Mutating a nanobody against a bacterial cold shock protein

Target sequence: MANGTVKWFNATKGYGFIAPEDGGADVFVHIRQVEQSGMSELQDNQKVSYEVETGRNGKSQATNIQAA

Starting nanobody: QVQLVESGGGPVEAGGSLRLSCAASGRIDDILELAWFRQAPGKEREFLSVLEWYGGETSIADSVKGRFTMSRDPAKITVYLQMNGLKPEDTAVYYCAAMTTVTETDPYKASDVDDWGQGTQVTVSS

Computed backbone of the complex, before any changes:
């Protein structure tokens, strides 16, 4: 479980980015992951907790996103 | 994984037109963007156009602006590339591409593509 702040999220684009609280690289979040958490979108500057999963192409994304 | 199937390529005379189609299947809910690239003999894959799936916005590379137009069928996961005023230098294999993750990089590069189609050949005779 990691904590971060939503840098921006754009439901029209279908994705956004989370800035990790520990200062690492921004983490991509797909709108499908937001929907699986019961939300329709994230708000800019919203605090969240999440997990990082590495995909088949070596790219990471946020999963299991929860309001913090 | 998204599977992409291109069609509509073939021989065409200079000045002619073709419309390419790309049908997506598989994990289509992951698609954020669909794009067209091409690869001429001996060259690297060149970005041509991209469509943002949720919003419907398109962008066209300067090299083909005014001649090529990208569109979609909103009832299906299908995109098109309308190519007008074709020239011999447009001869290439045309590839459909899917982005299911996005980096903060612009313009799009072939290394940013998550899934490729097998390509369709376009050959423009003089």
């Amino acid at each position: 479980m990691a904590n971060g702040t939503v840098k921006w999220f754009n439901a029209t684009k279908g994705y956004g980015f989370i800035a990790p609280e520990d200062g690492g690289a921004d983490v991509f979040v797909h709108i499908r992951q937001v929907e699986q958490s019961g939300m329709s979108e994230l708000q800019d500057n919203q605090k969240v907790s999440y997990e990082v999963e590495t995909g088949r192409n070596g790219k990471s994304q946020a999963t299991n996103i929860q309001a913090a | 994984q998204v599977q992409l199937v291109e069609s509509g390529g073939g021989p065409v005379e200079a000045g002619g037109s073709l419309r390419l189609s790309c049908a997506a299947s598989g994990r289509i809910d992951d698609i954020l963007e669909l794009a067209w690239f091409r690869q001429a003999p001996g060259k690297e894959r060149e970005f041509l156009s991209v469509l943002e799936w949720y919003g419907g916005e398109t962008s066209i590379a300067d090299s083909v602006k005014g001649r090529f137009t990208m569109s979609r069928d909103p009832a299906k996961i299908t995109v098109y590339l309308q190519m007008n005023g074709l020239k011999p230098e447009d001869t290439a294999v045309y590839y459909c591409a899917a982005m299911t993750t996005v980096t903060e990089t612009d313009p799009y590069k072939a290394s940013d593509v998550d899934d490729w189609g097998q390509g369709t050949q376009v050959t423009v005779s003089s």

The site spans the target's aromatic Y15, F17, F28 and H30, bordered by basic K7, K13, R32, R56 and K59. Numbering runs sequentially along each chain, not by an antibody scheme. All structures and effects here are computed, and none is confirmed by experiment. Each step mutates the incumbent, the best nanobody so far, and is compared with it.

1. E104 in CDR3 forms a salt bridge with target K7 and packs on target F17, close to the target's acidic D26. What does E104→F do? Prediction: binding is much less certain, with no reliable pose, and the variant scores below the incumbent. An aromatic ring cannot pair with lysine as a carboxylate does, which probably outweighs escaping the nearby like charge.

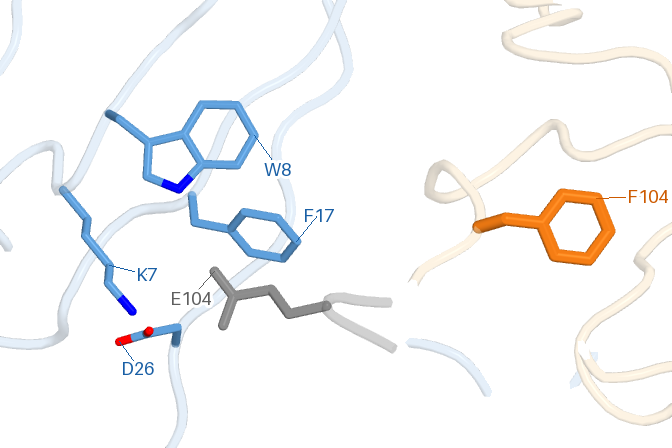
E104→F overlaid on the earlier pose near target K7, W8, F17 and D26, with the old side chain gray, the new one orange and target residues blue. In every panel, a dashed line is a polar contact in that particular model; the discussion ignores those that don't recur across predictions.

2. L32 in CDR1 rests against target G14, Y15, F28 and H30, while T103 in CDR3 grazes target F17. How do L32→I and T103→W fare? Prediction: the modelled interaction gets stronger, and both are kept. I32 retains its contacts except target F28, and W103 lies against target K59. The indole may usefully cover the lysine's hydrocarbon stem, though neither mutation is tested alone.

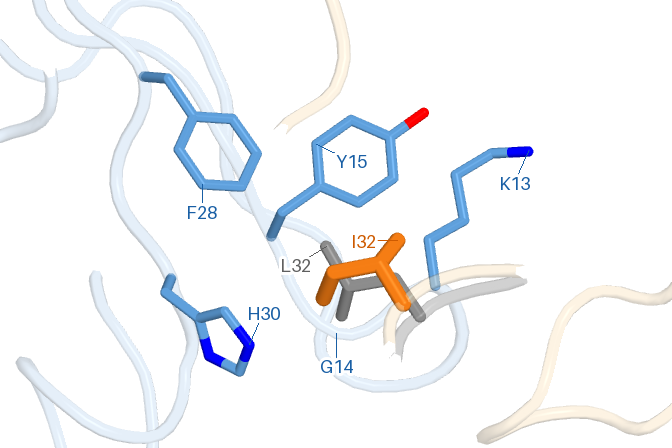
L32→I with target K13, G14, Y15, F28 and H30.

3. T101 in CDR3 contacts target F28 and K59, hydrogen-bonding to the latter. What follows from T101→I? Prediction: it is predicted to strengthen binding and joins the incumbent. I101 keeps both partners, makes a backbone hydrogen bond to target K59 and reaches target Q61. A larger nonpolar branch probably fits better beside the phenyl ring.

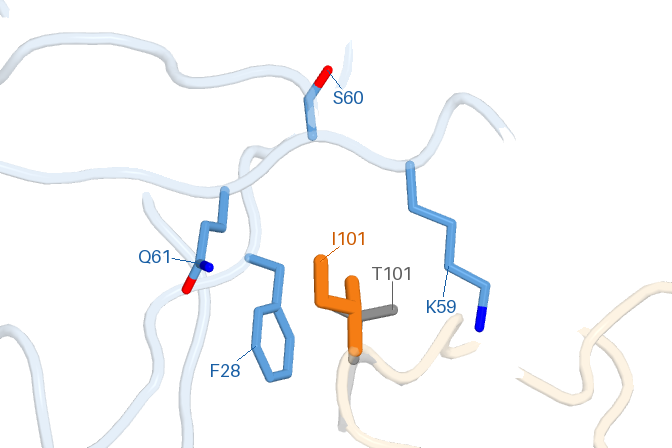
T101→I with target F28, K59, S60 and Q61.

4. M99 in CDR3 has no consistent target contact. What is the effect of M99→D? Prediction: it is predicted to be strongly deleterious. No dependable pose emerges, and lost contacts cannot explain that. The new charge may be poorly accommodated by its present surroundings in the nanobody.

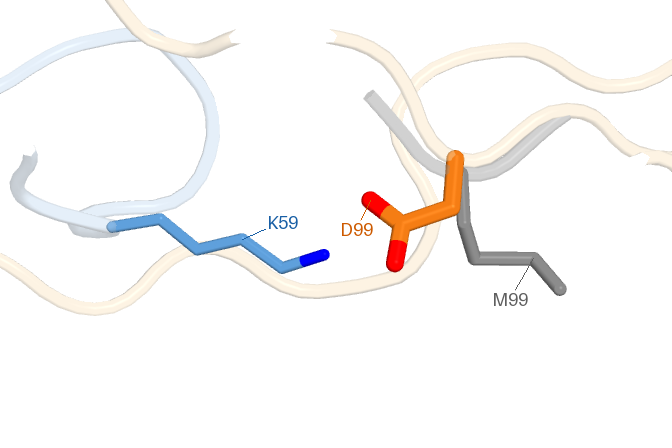
M99→D overlaid on the earlier pose near target K59.

5. The nanobody's I31, in CDR1, only brushes target H30. Does I31→L matter? Prediction: it is predicted to be neutral, and I31 stays. Leucine makes the same glancing contact, so the interface seems indifferent between these isomers.

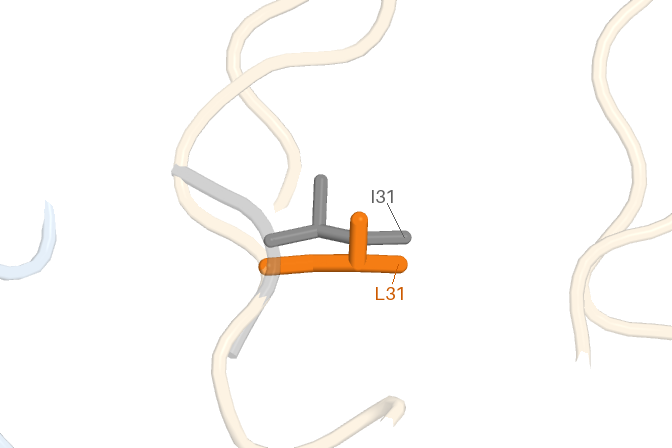
Close-up of I31→L, with no target residue near enough to draw.

6. D29 in CDR1 pairs with target R32, W103 contacts target K59, and E104 pairs with target K7. What about D29→S, W103→P and E104→R together? Prediction: the variant scores far below the incumbent. S29 still touches target R32, and R104 lies against target F17 and D26, but both salt bridges disappear. P103 loses steady contact, and I101 leaves target Q61. Any of these losses could contribute.

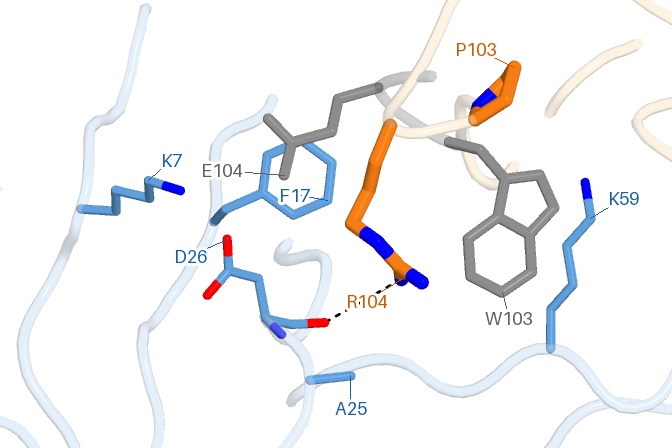
E104→R and W103→P with target K7, F17, A25, D26 and K59.

7. E104 bridges to target K7, and V113 in CDR3 skims target N57. How do E104→N and V113→N compare? Prediction: the modelled interaction gets much weaker, with no settled pose. Asparagine is shorter than glutamate and uncharged, so losing the bridge is a plausible cause, though V113→N may share responsibility.

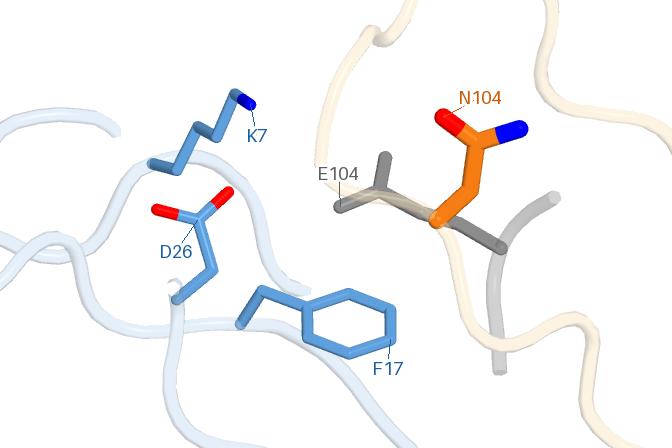
E104→N with target K7, F17 and D26.

8. E52 in CDR2 forms a salt bridge with target K13, as do CDR3's D114 with target K59 and D115 with target R56. What happens with E52→K, D114→Y and D115→Y? Prediction: together they are predicted to weaken binding sharply, leaving the pose uncertain. Removing these acids and introducing a lysine probably spoils the charge match with a basic surface.

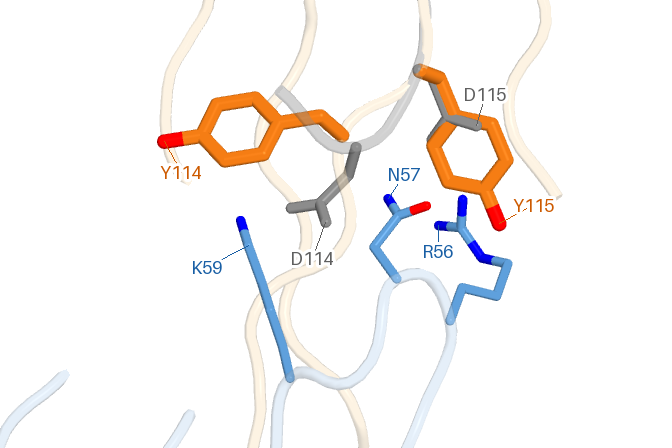
D114→Y and D115→Y overlaid on the earlier pose near target R56, N57 and K59.

9. I32 sits against target G14, Y15, F28 and H30, and Y54 in CDR2 against target K13, G14 and I31. What do I32→W and Y54→D bring? Prediction: the pair scores far below the incumbent and cannot be placed reliably. Tryptophan may crowd its site, while aspartate lacks tyrosine's broad packing surface.

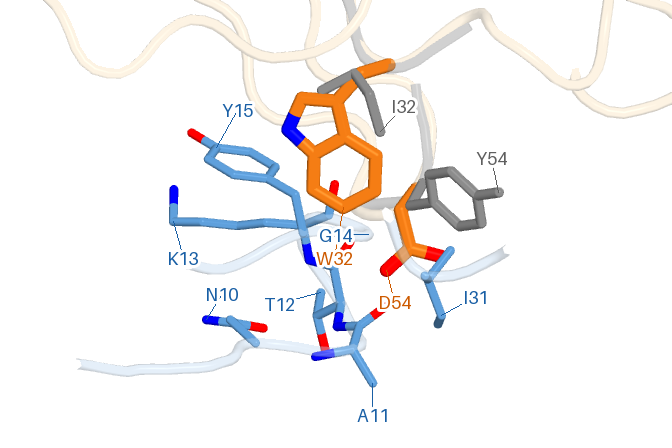
I32→W and Y54→D with target residues including K13, G14, Y15 and I31.

10. G55 in CDR2 shares a backbone hydrogen bond with target T12, D106 in CDR3 has no regular partner, and D115 pairs with target R56. How do G55→D, D106→K and D115→F fare? Prediction: the variant is predicted to bind more tightly and becomes the incumbent. D55 touches target T12 and bridges to target K13, K106 hydrogen-bonds to target Y15, and F115 packs on target R56. Smaller contacts shift elsewhere. The new ion pair and the ring against arginine may both help, but their shares are unknown.

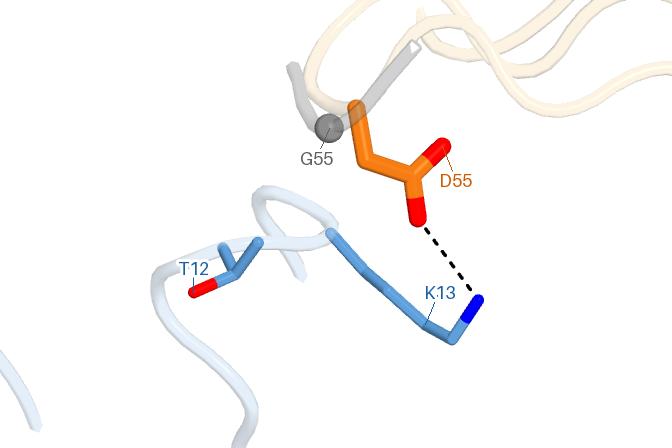
G55→D with target T12 and K13.

11. D29 pairs with target R32, Y54 covers target K13, G14 and I31, and I101 contacts target F28 and K59 through Q61. What comes of D29→W, Y54→V and I101→Y? Prediction: the modelled interaction gets far weaker. W29 touches target R32 without a salt bridge, and V54 reaches only target T12. Y101 gains a hydrogen bond to the backbone of target S60 but loses target Q61, while E104 loses its hydrogen bond to target W8. The causes cannot be separated here.

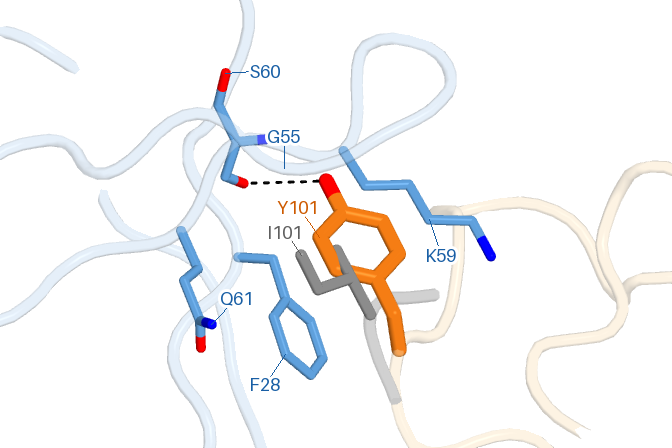
I101→Y with target F28, G55, K59, S60 and Q61.

12. Y54 spans target K13, G14 and I31. What does Y54→V do alone? Prediction: it is predicted to weaken binding greatly. V54 retains only target K13, and several CDR3 contacts lapse. Valine appears too short to replace the ring, a loss that could account for much of step 11.

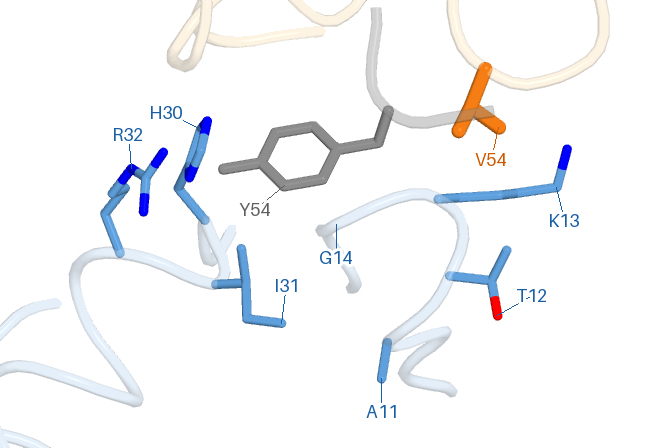
Y54→V with target residues including K13, G14, H30 and I31.

13. D29 bridges to target R32, D55 bridges to target K13, and I101 packs around target F28 and K59. What of D29→S, D55→G and I101→P? Prediction: the combination is predicted to be highly deleterious, with no trustworthy pose. Both acids are gone, and proline, lacking an amide hydrogen, may disrupt the backbone bond to target K59.

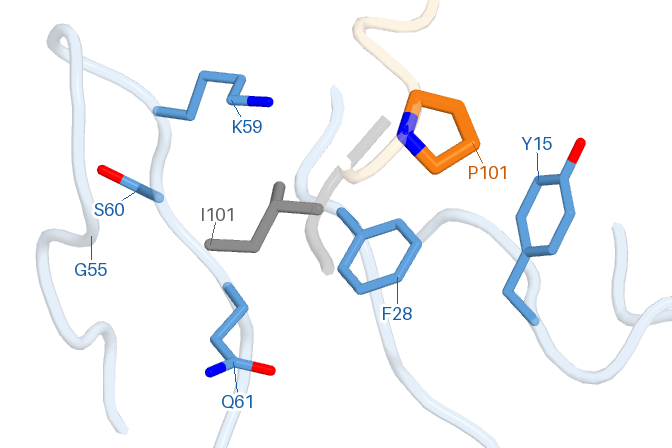
I101→P overlaid on the earlier pose near target residues including F28, K59, S60 and Q61.

14. D29 pairs with target R32, I32 contacts target Y15, F28 and H30, and E104 engages target K7, W8 and F17. How do D29→Q, I32→Y and E104→Y compare? Prediction: they score far below the incumbent, and the pose is unresolved. Lost charge pairs and extra bulk at position 32 are both plausible causes.

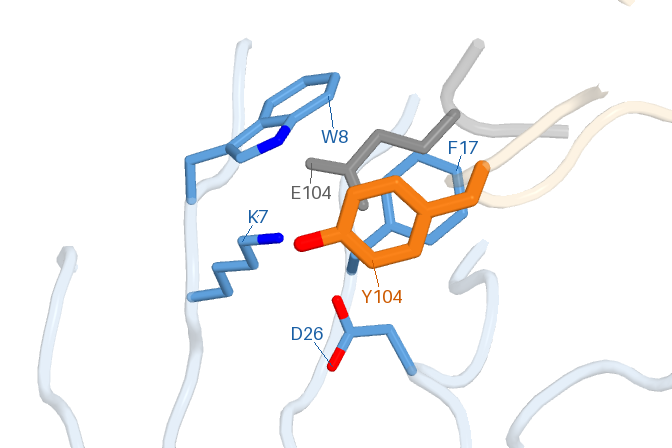
E104→Y overlaid on the earlier pose near target K7, W8, F17 and D26.

15. K106 hydrogen-bonds to target Y15, and F115 lies against target R56. What changes with K106→R and F115→Y? Prediction: the pair is predicted to be neutral and is not adopted. R106 has no lasting contact, while Y115 preserves the packing. This suggests that either ring serves and that the lysine's hydrogen bond matters little.

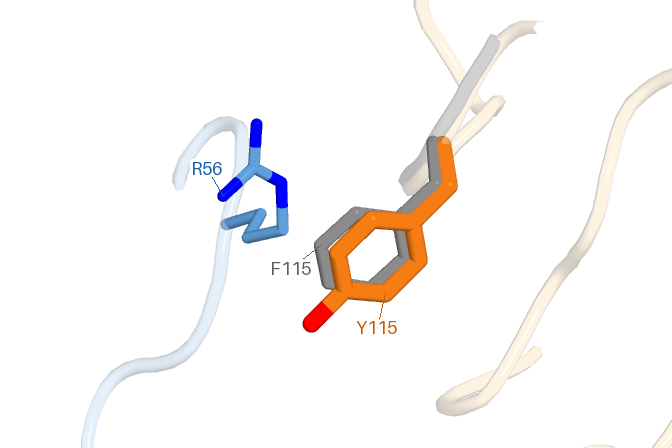
F115→Y with target R56.

16. E33 in CDR1 makes no steady target contact, and M99 now grazes target K59. What results from E33→Q with M99→D? Prediction: the pair is predicted to strengthen binding, and both are kept. Q33 stays off the target, but D99 forms a salt bridge with target K59. D30 also bridges to target R32 and W103 reaches target G58, while K106 loses its hydrogen bond. Why the reversal from step 4? Neutralizing E33 may relieve repulsion with D99 inside the nanobody, although the step 10 mutations also distinguish the two cases.

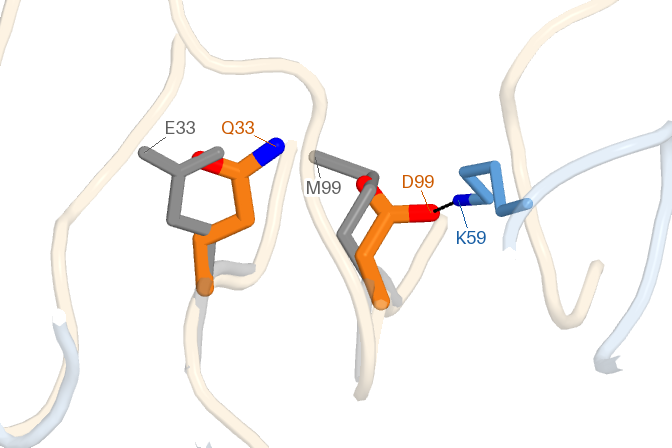
M99→D and E33→Q with target K59.

17. Y54 contacts target K13, G14, H30 and I31, while D114 touches target R56 and pairs with target K59. What do Y54→Q and D114→G do? Prediction: the variant is predicted to bind much more weakly. Q54 keeps only target K13, G114 offers just a backbone hydrogen bond to target R56, and D99 also loses its salt bridge. Reduced packing, as in step 12, probably compounds the lost charge pairs.

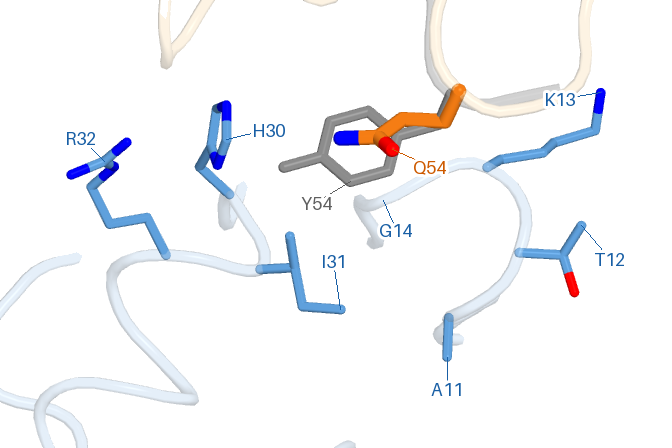
Y54→Q with target residues including K13, G14, H30 and I31.

The best design comes from step 16 and is predicted to bind far more tightly than the start, with a confidently modelled interface. It carries L32→I, E33→Q, G55→D, M99→D, T101→I, T103→W, D106→K and D115→F.

Final nanobody: QVQLVESGGGPVEAGGSLRLSCAASGRIDDIIQLAWFRQAPGKEREFLSVLEWYDGETSIADSVKGRFTMSRDPAKITVYLQMNGLKPEDTAVYYCAADTIVWETKPYKASDVDFWGQGTQVTVSS

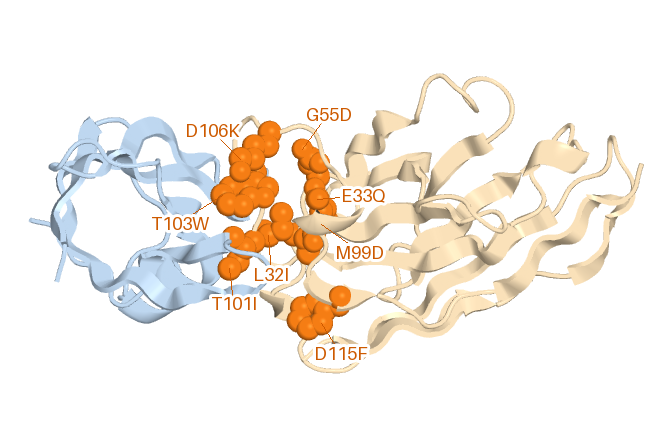
The final complex, with the target pale blue, the nanobody pale orange and side chains differing from the start as orange spheres.

What does this target want? The predictions favor a nonpolar center: nanobody I32, I101 and V102 over the target's Y15, F28 and H30 patch, with Y54's large ring across target K13, G14, H30 and I31. Around it they favor acids, with E104 facing target K7, E52 facing target K13, D29 and D30 near target R32, and D114 and D99 facing target K59. D99 is favored only in the later background that includes Q33. Aromatics at nanobody positions 103 and 115 suit target K59 and R56, although neither was tested alone.

The clearest things to avoid are shrinking Y54 and replacing E104. Bulky rings at position 32, proline or tyrosine at 101, and removing several interface acids at once also fare poorly in the predictions, though only in combinations that leave individual blame uncertain.